# A minibinder on the surface of a SleB domain protein

The binder covers a largely helical surface of a cell wall hydrolase SleB domain-containing protein, where nonpolar side chains lie among charged ones and loops form the rim. All structures and binding effects here are computed, not measured.

Target: MSRIALPCSFGDLDIMARTVYGEARGEIDAGKIAVAWCIRNRAELDLGNDGKPDWWGEGIGGVCLKPYQFSCWLPNDPMFPKIKAAKARQLAECLESCFAVLGGEVPDPTGGATHYHASSIAAPPWAAGKTPVAIIGAHRFFRLI

Starting binder, 74 residues: MRERLEFEFGEDVSLAGLLRIFRKLIRALARGDPDVREAARRIWEEAERVPLEDRDIVRRWFREFRRWLEENLD

Predicted complex (target, then binder):
Amino acid sequence: MSRIALPCSFGDLDIMARTVYGEARGEIDAGKIAVAWCIRNRAELDLGNDGKPDWWGEGIGGVCLKPYQFSCWLPNDPMFPKIKAAKARQLAECLESCFAVLGGEVPDPTGGATHYHASSIAAPPWAAGKTPVAIIGAHRFFRLI
Amino acid sequence: MRERLEFEFGEDVSLAGLLRIFRKLIRALARGDPDVREAARRIWEEAERVPLEDRDIVRRWFREFRRWLEENLD
């Protein structure tokens, strides 16, 4: 039996679900799955490089809370108060996506993506000249390693 | 409803299996099922009785899930 992505606590899962809520709560199920997989991909890269400083943080929770990685955790972001106040029924769909991703029940639809941005904005500098590996819902996904 | 949420640790325990059970509980929560707290409590009690190689991790996850429900369910 293959190991599920990483060791994590339910506290990490709460943070992950609130991140998906802030980043993708209005997305179709595939969009939520894609964002959750991007989080998992980052966390797995950190573990696979034992002995190196974590670029994205440590584990699922650390990846989500790394400053400036997910705008919903920035205190001035409009979503910050909403993700902090969200209750179980508001988080349920995002939690379900996170459980499915971490449980290995859905394959990675993003091809190993580590970055994404909304399709509605101009490509940020890190995406310039690059082809997304997947376009899912309202987001463009990129594998930048 | 409770029958669909019944815990099934007796055959094989893995993180994937545990997350699948929690996913069933979250689906019940999303539907507004009145029994989700009781189902979580029963699964917690059954997990305490099963001799598992990863018992400390399983117990922590169930304890944290119960606490999370108490803090976030209304």

Binder helix 1 lies along the target's Ala92, Leu95, Glu96 and Phe99, while helix 3 covers the target's Phe10, Asp14 and Ala88. Every swap is in the binder, and each variant is compared with the working design, the best so far.

## The charged contacts and a binder loop

Arg23Gly/Trp68Ile/Asn72Asp is, in sum, a large predicted setback. In the working design, Arg23 forms salt bridges with target Glu96 and Glu105, Trp68 covers target Phe10 and hydrogen-bonds to Asp14, and Asn72 hydrogen-bonds to target Arg18. The variant has no reliable binding pose, so we cannot apportion the blame.

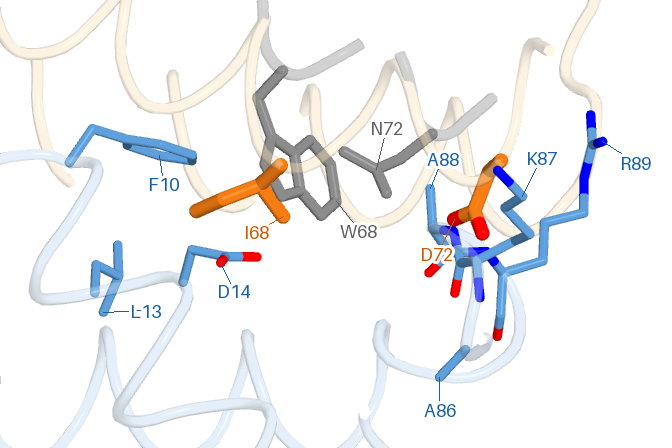
Trp68Ile and Asn72Asp overlaid on the earlier pose near target Phe10, Asp14 and Ala88, with old side chains gray, new ones orange and target residues blue. In every panel, a dashed line is a polar contact in that particular model; a bond that most other predictions lack is treated as absent in the text.

With Ser14Leu, the binder is predicted to hold about as tightly as before. Neither side chain at this loop position makes lasting contact with the target. The pose shifts and binder Glu8 pairs with target Arg3, to no evident benefit.

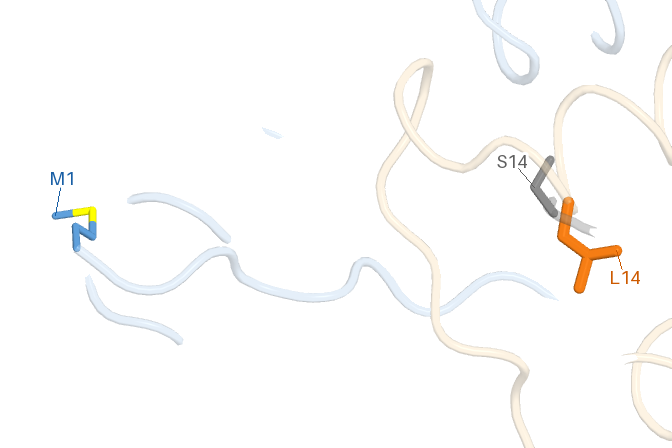
Ser14Leu, with target Met1.

Modelled engagement of the target is essentially unchanged by Arg23Ser. Serine gives up the salt bridges and only grazes target Glu96 and Phe99, and in the shifted pose binder Trp61 leaves target Ser9. Exposed salt bridges often earn little because water competes for the charges, which may explain the tolerance.

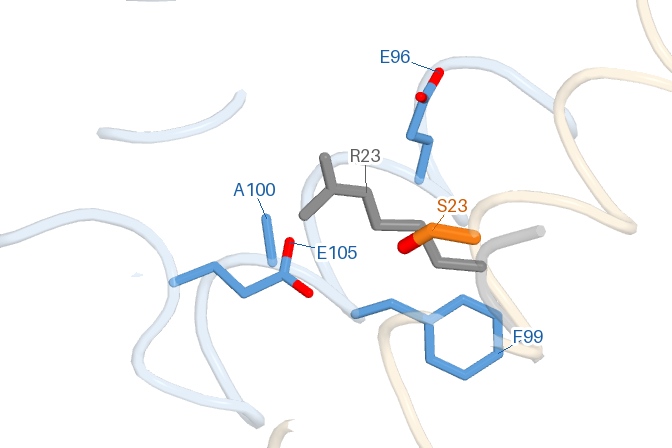
Arg23Ser, with target Glu96, Phe99 and Glu105.

## Around target Phe99 and Phe10

For this binder, Phe22Ile is expected to help binding. Both side chains pack from helix 1 against target Phe99, but the pose shifts, taking binder Ile26 off Phe99 and binder Glu64 off target Phe10. The smaller, branched residue may let the helix seat better, though the contacts alone do not explain the gain. Ile22 enters the working design.

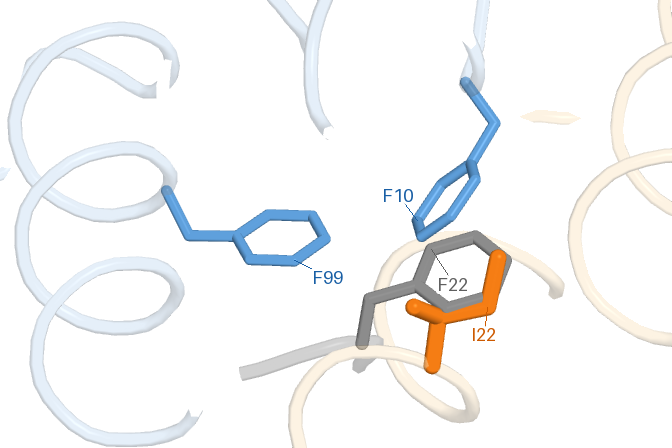
Phe22Ile, with target Phe10 and Phe99.

Leu19Phe/Phe65Leu/Asn72Tyr likely binds far more loosely than the working design. Leu19, which now rests on target Arg3 and Ile4, grows bulkier; Phe65 loses the ring that meets target Phe10; and a large aromatic replaces Asn72 beside target Arg18. No dependable pose emerges, and any of these swaps could be responsible.

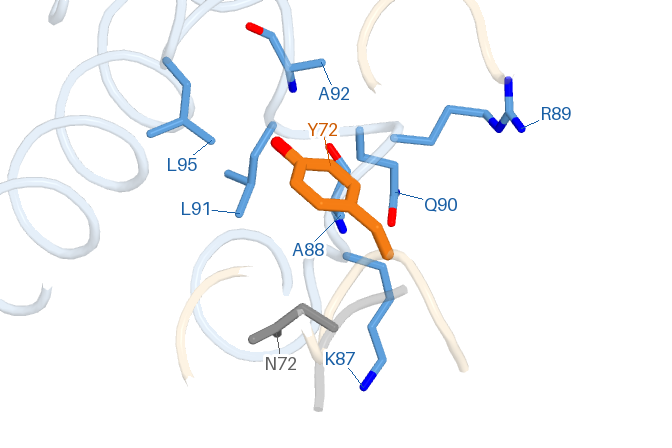
Asn72Tyr overlaid on the earlier pose, near target Lys87, Ala88 and Arg89.

According to the model, Ile22Val/Arg23Gln/Glu71Leu probably lowers affinity. Val22 still meets target Phe99, and Leu71 keeps the backbone hydrogen bond to target Lys87. Gln23 trades the salt bridges for a hydrogen bond to target Glu105. Binder Ile26 and Trp61 gain packing on target Phe99, yet this does not compensate, and no single swap stands out as the cause.

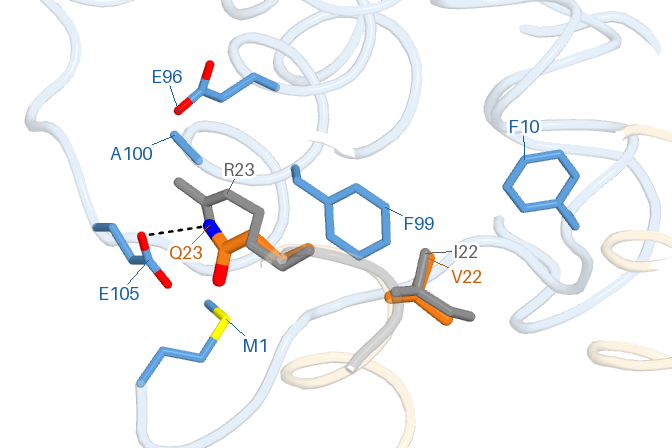
Arg23Gln and Ile22Val, with target Phe10, Glu96, Phe99 and Glu105.

## Along helix 3

Trp61Leu comes out as a major setback in the prediction. The tryptophan spreads over target Cys8, Ser9, Phe10 and Leu13 and hydrogen-bonds to the Cys8 backbone. Leucine only brushes Phe10, suggesting that it lacks the reach for this patch, and its side chain cannot donate a hydrogen bond.

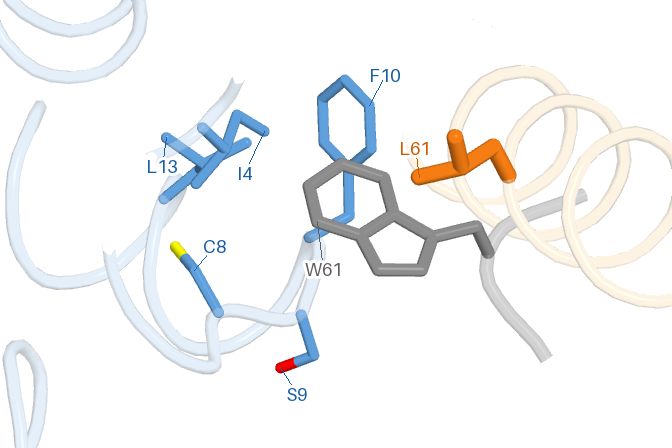
Trp61Leu, with target Cys8, Ser9, Phe10 and Leu13.

As for Asn72His, it should bind the target much more loosely. Histidine keeps the hydrogen bond to target Arg18 and the backbone pairing with Ala88, and adds packing on Lys87 and Ala88. Nothing in these contacts accounts for the drop; perhaps a ring sits awkwardly where a small amide fits.

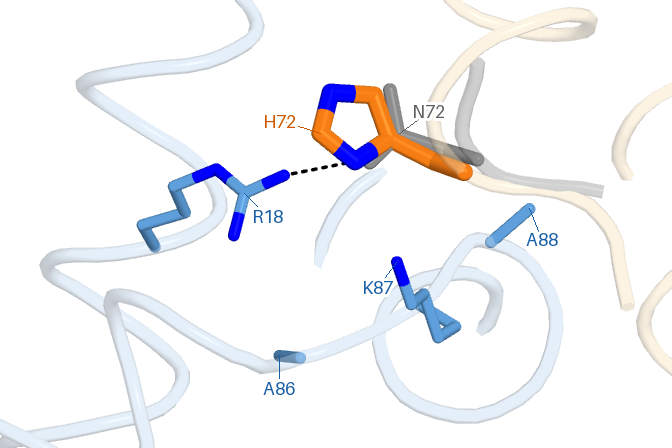
Asn72His, with target Arg18, Lys87 and Ala88.

## Across from target Ala88 and Phe10

Predicted engagement strengthens with Leu29Val. Leucine, late in helix 1, touches only target Ala88, whereas valine packs on both Ala88 and Arg89, although binder Arg23 loses its packing on target Glu96. Branching close to the backbone seems to suit this spot. Val29 is carried forward.

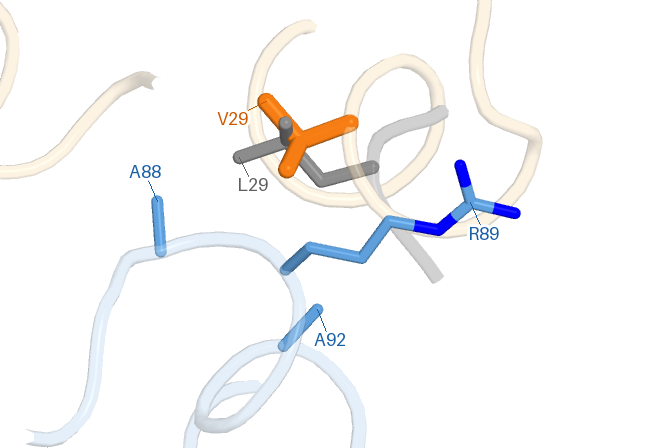
Leu29Val, with target Ala88, Arg89 and Ala92.

Phe65Glu is predicted to hinder binding severely. Phe65 packs against target Phe10, and with glutamate there the model finds no convincing pose. Putting a charge against a nonpolar ring would be costly, as it loses water without gaining a partner.

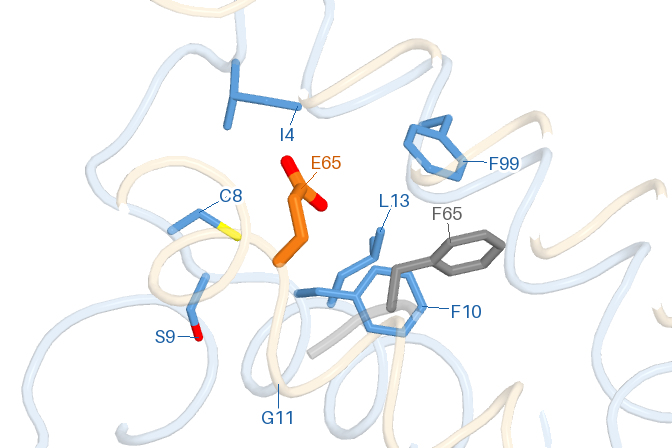
Phe65Glu overlaid on the earlier pose, near target Phe10, Leu13 and Phe99.

## The periphery and the target's N-terminal loop

Arg2Ser/Ala16Glu/Ile57Glu is likely on par with the working design. Binder positions 2 and 57 have no persistent target contact before or after, and Glu16 drops alanine's faint touch on target Ser2. Binder Leu19 also slips off target Ile4. These outlying positions appear to accept polar residues.

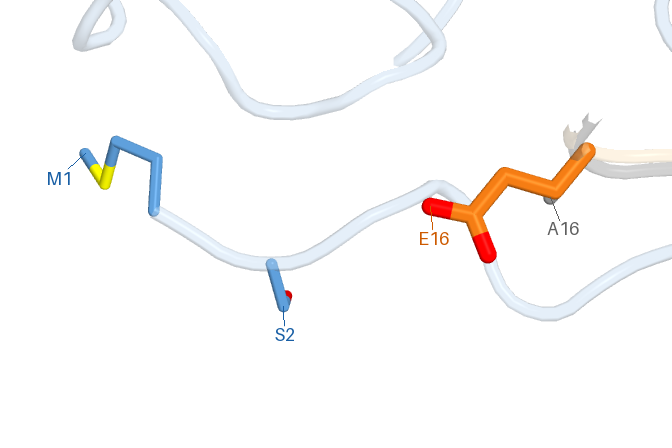
Ala16Glu, with target Met1 and Ser2.

The calculation suggests that Trp61Met reduces affinity. Methionine retains packing on target Ser9, Phe10 and Leu13 but loses Cys8, hydrogen bond included. Its longer, flexible chain covers more than leucine did, which fits the milder loss, though the working designs differ.

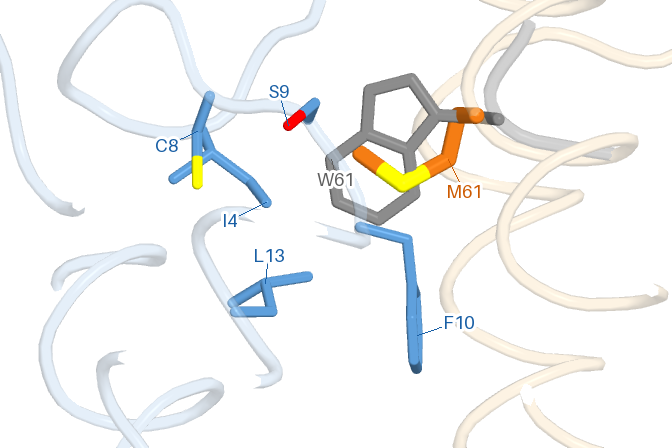
Trp61Met, with target Cys8, Ser9, Phe10 and Leu13.

## The ends of helix 1

Arg31Gly amounts to a computed setback. Arginine only skims target Arg89 and glycine makes no lasting contact, so little changes directly at the interface. Glycine favors helices poorly and may loosen this end of helix 1.

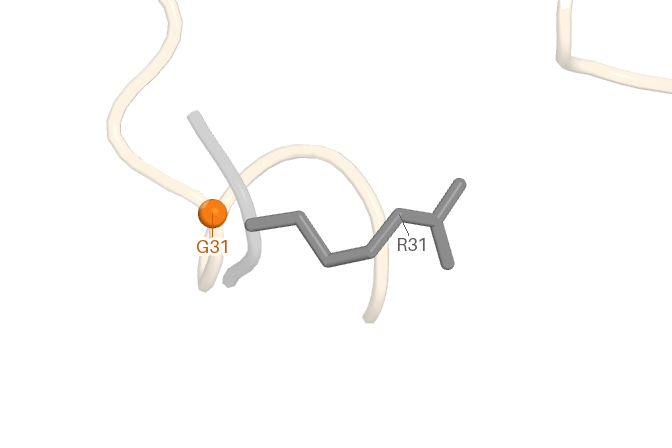
Arg31Gly, with no target residue close enough to draw.

With Leu19Phe alone, the binder is expected to hold more loosely. Leucine packs on target Ile4, while the ring lies against target Phe99 instead, as does binder Ile26. The new aromatic contact apparently does not repay the change in fit.

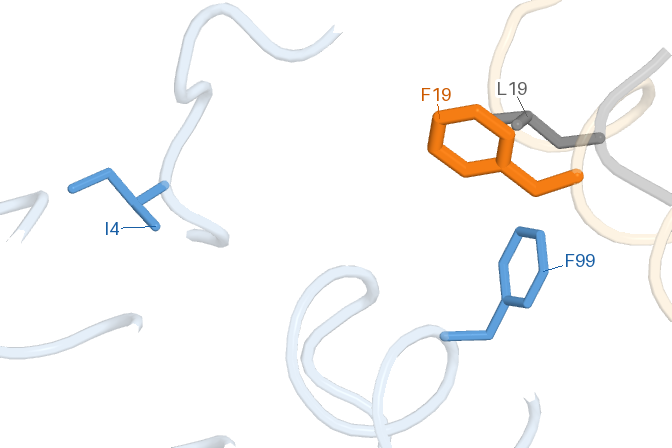
Leu19Phe, with target Ile4 and Phe99.

Modelled engagement falls sharply with Leu19Asn/Val29Asp/Arg31Gln. Asn19 moves from target Ile4 to Phe99, Asp29 leaves target Ala88 and hardly reaches Arg89, and Gln31 has no steady partner. As the pose shifts, binder Leu15 gains packing on target Pro7, Phe99 and Leu102, but binder Arg23 loses target Phe99 and Glu105, and binder Ile26 loses target Leu95. Making nonpolar contacts polar plausibly unseats the helix, though the swaps cannot be separated.

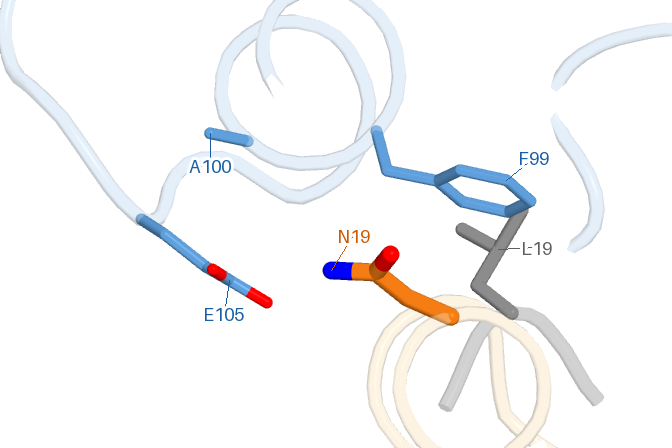
Leu19Asn, with the old binder overlaid on the new pose near target Phe99, Ala100 and Glu105.

Glu8Asn/Ala16Glu/Val29Ile is predicted to help this binder. Loop position 8 stays clear of the target, and position 16 just grazes target Ser2 either way. Ile29 keeps valine's packing on target Ala88 and Arg89, extends it to Ala92, and adds a backbone hydrogen bond to Arg89. That makes isoleucine the likeliest contributor, although it is not tested alone. The working design takes all three swaps.

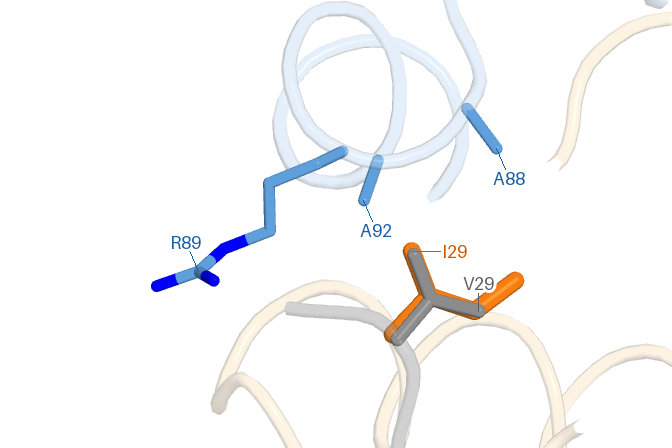
Val29Ile, with target Ala88, Arg89 and Ala92.

## Beside target Asp14

In the model, Met1Leu/Phe9Leu/Trp68Phe probably leaves affinity about where it was. Binder loop positions 1 and 9 remain off the target. Phe68 loses the hydrogen bond to target Asp14 but still packs on Phe10, Asp14, Ala88 and Leu95, and adds Leu91. Helix 1 rearranges its contacts too, with Arg23 losing its salt bridge to target Glu96. Aromatic coverage at 68 may matter more than the hydrogen bond.

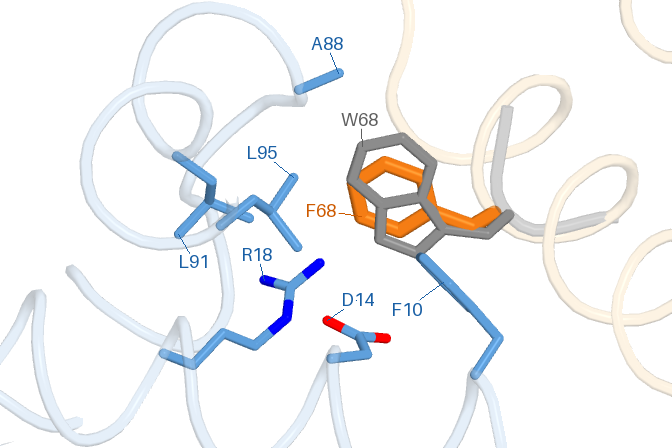
Trp68Phe, with target Phe10, Asp14, Ala88, Leu91 and Leu95.

## What this surface asks of a binder

The best design carries Glu8Asn/Ala16Glu/Phe22Ile/Leu29Ile. It has a confidently modelled interface and is predicted to bind far better than the start.

Final binder: MRERLEFNFGEDVSLEGLLRIIRKLIRAIARGDPDVREAARRIWEEAERVPLEDRDIVRRWFREFRRWLEENLD

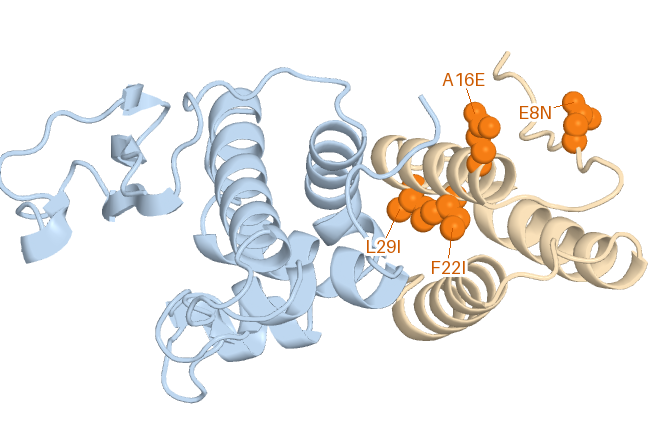
The final complex, with the target pale blue, the binder pale orange and side chains that differ from the start as orange spheres.

On binder helix 3, the predictions favor aromatics around target Phe10: tryptophan at 61, which also bonds to the target's Cys8 backbone, phenylalanine at 65, and tryptophan or perhaps phenylalanine at 68. They prefer asparagine to histidine at 72, beside target Arg18.

On helix 1 they favor aliphatic side chains: leucine at 19 against target Ile4, isoleucine at 22 against target Phe10 and Phe99, and a beta-branched residue at 29, probably isoleucine, against target Ala88, Arg89 and Ala92. The salt bridges of binder Arg23 look dispensable, at least in the starting design, and the loop positions tried appear tolerant.

The predictions argue against shrinking binder Trp61, placing glutamate at 65, using phenylalanine at 19 or 22, and putting glycine at 31. On this surface, an added contact does not by itself mean tighter predicted binding.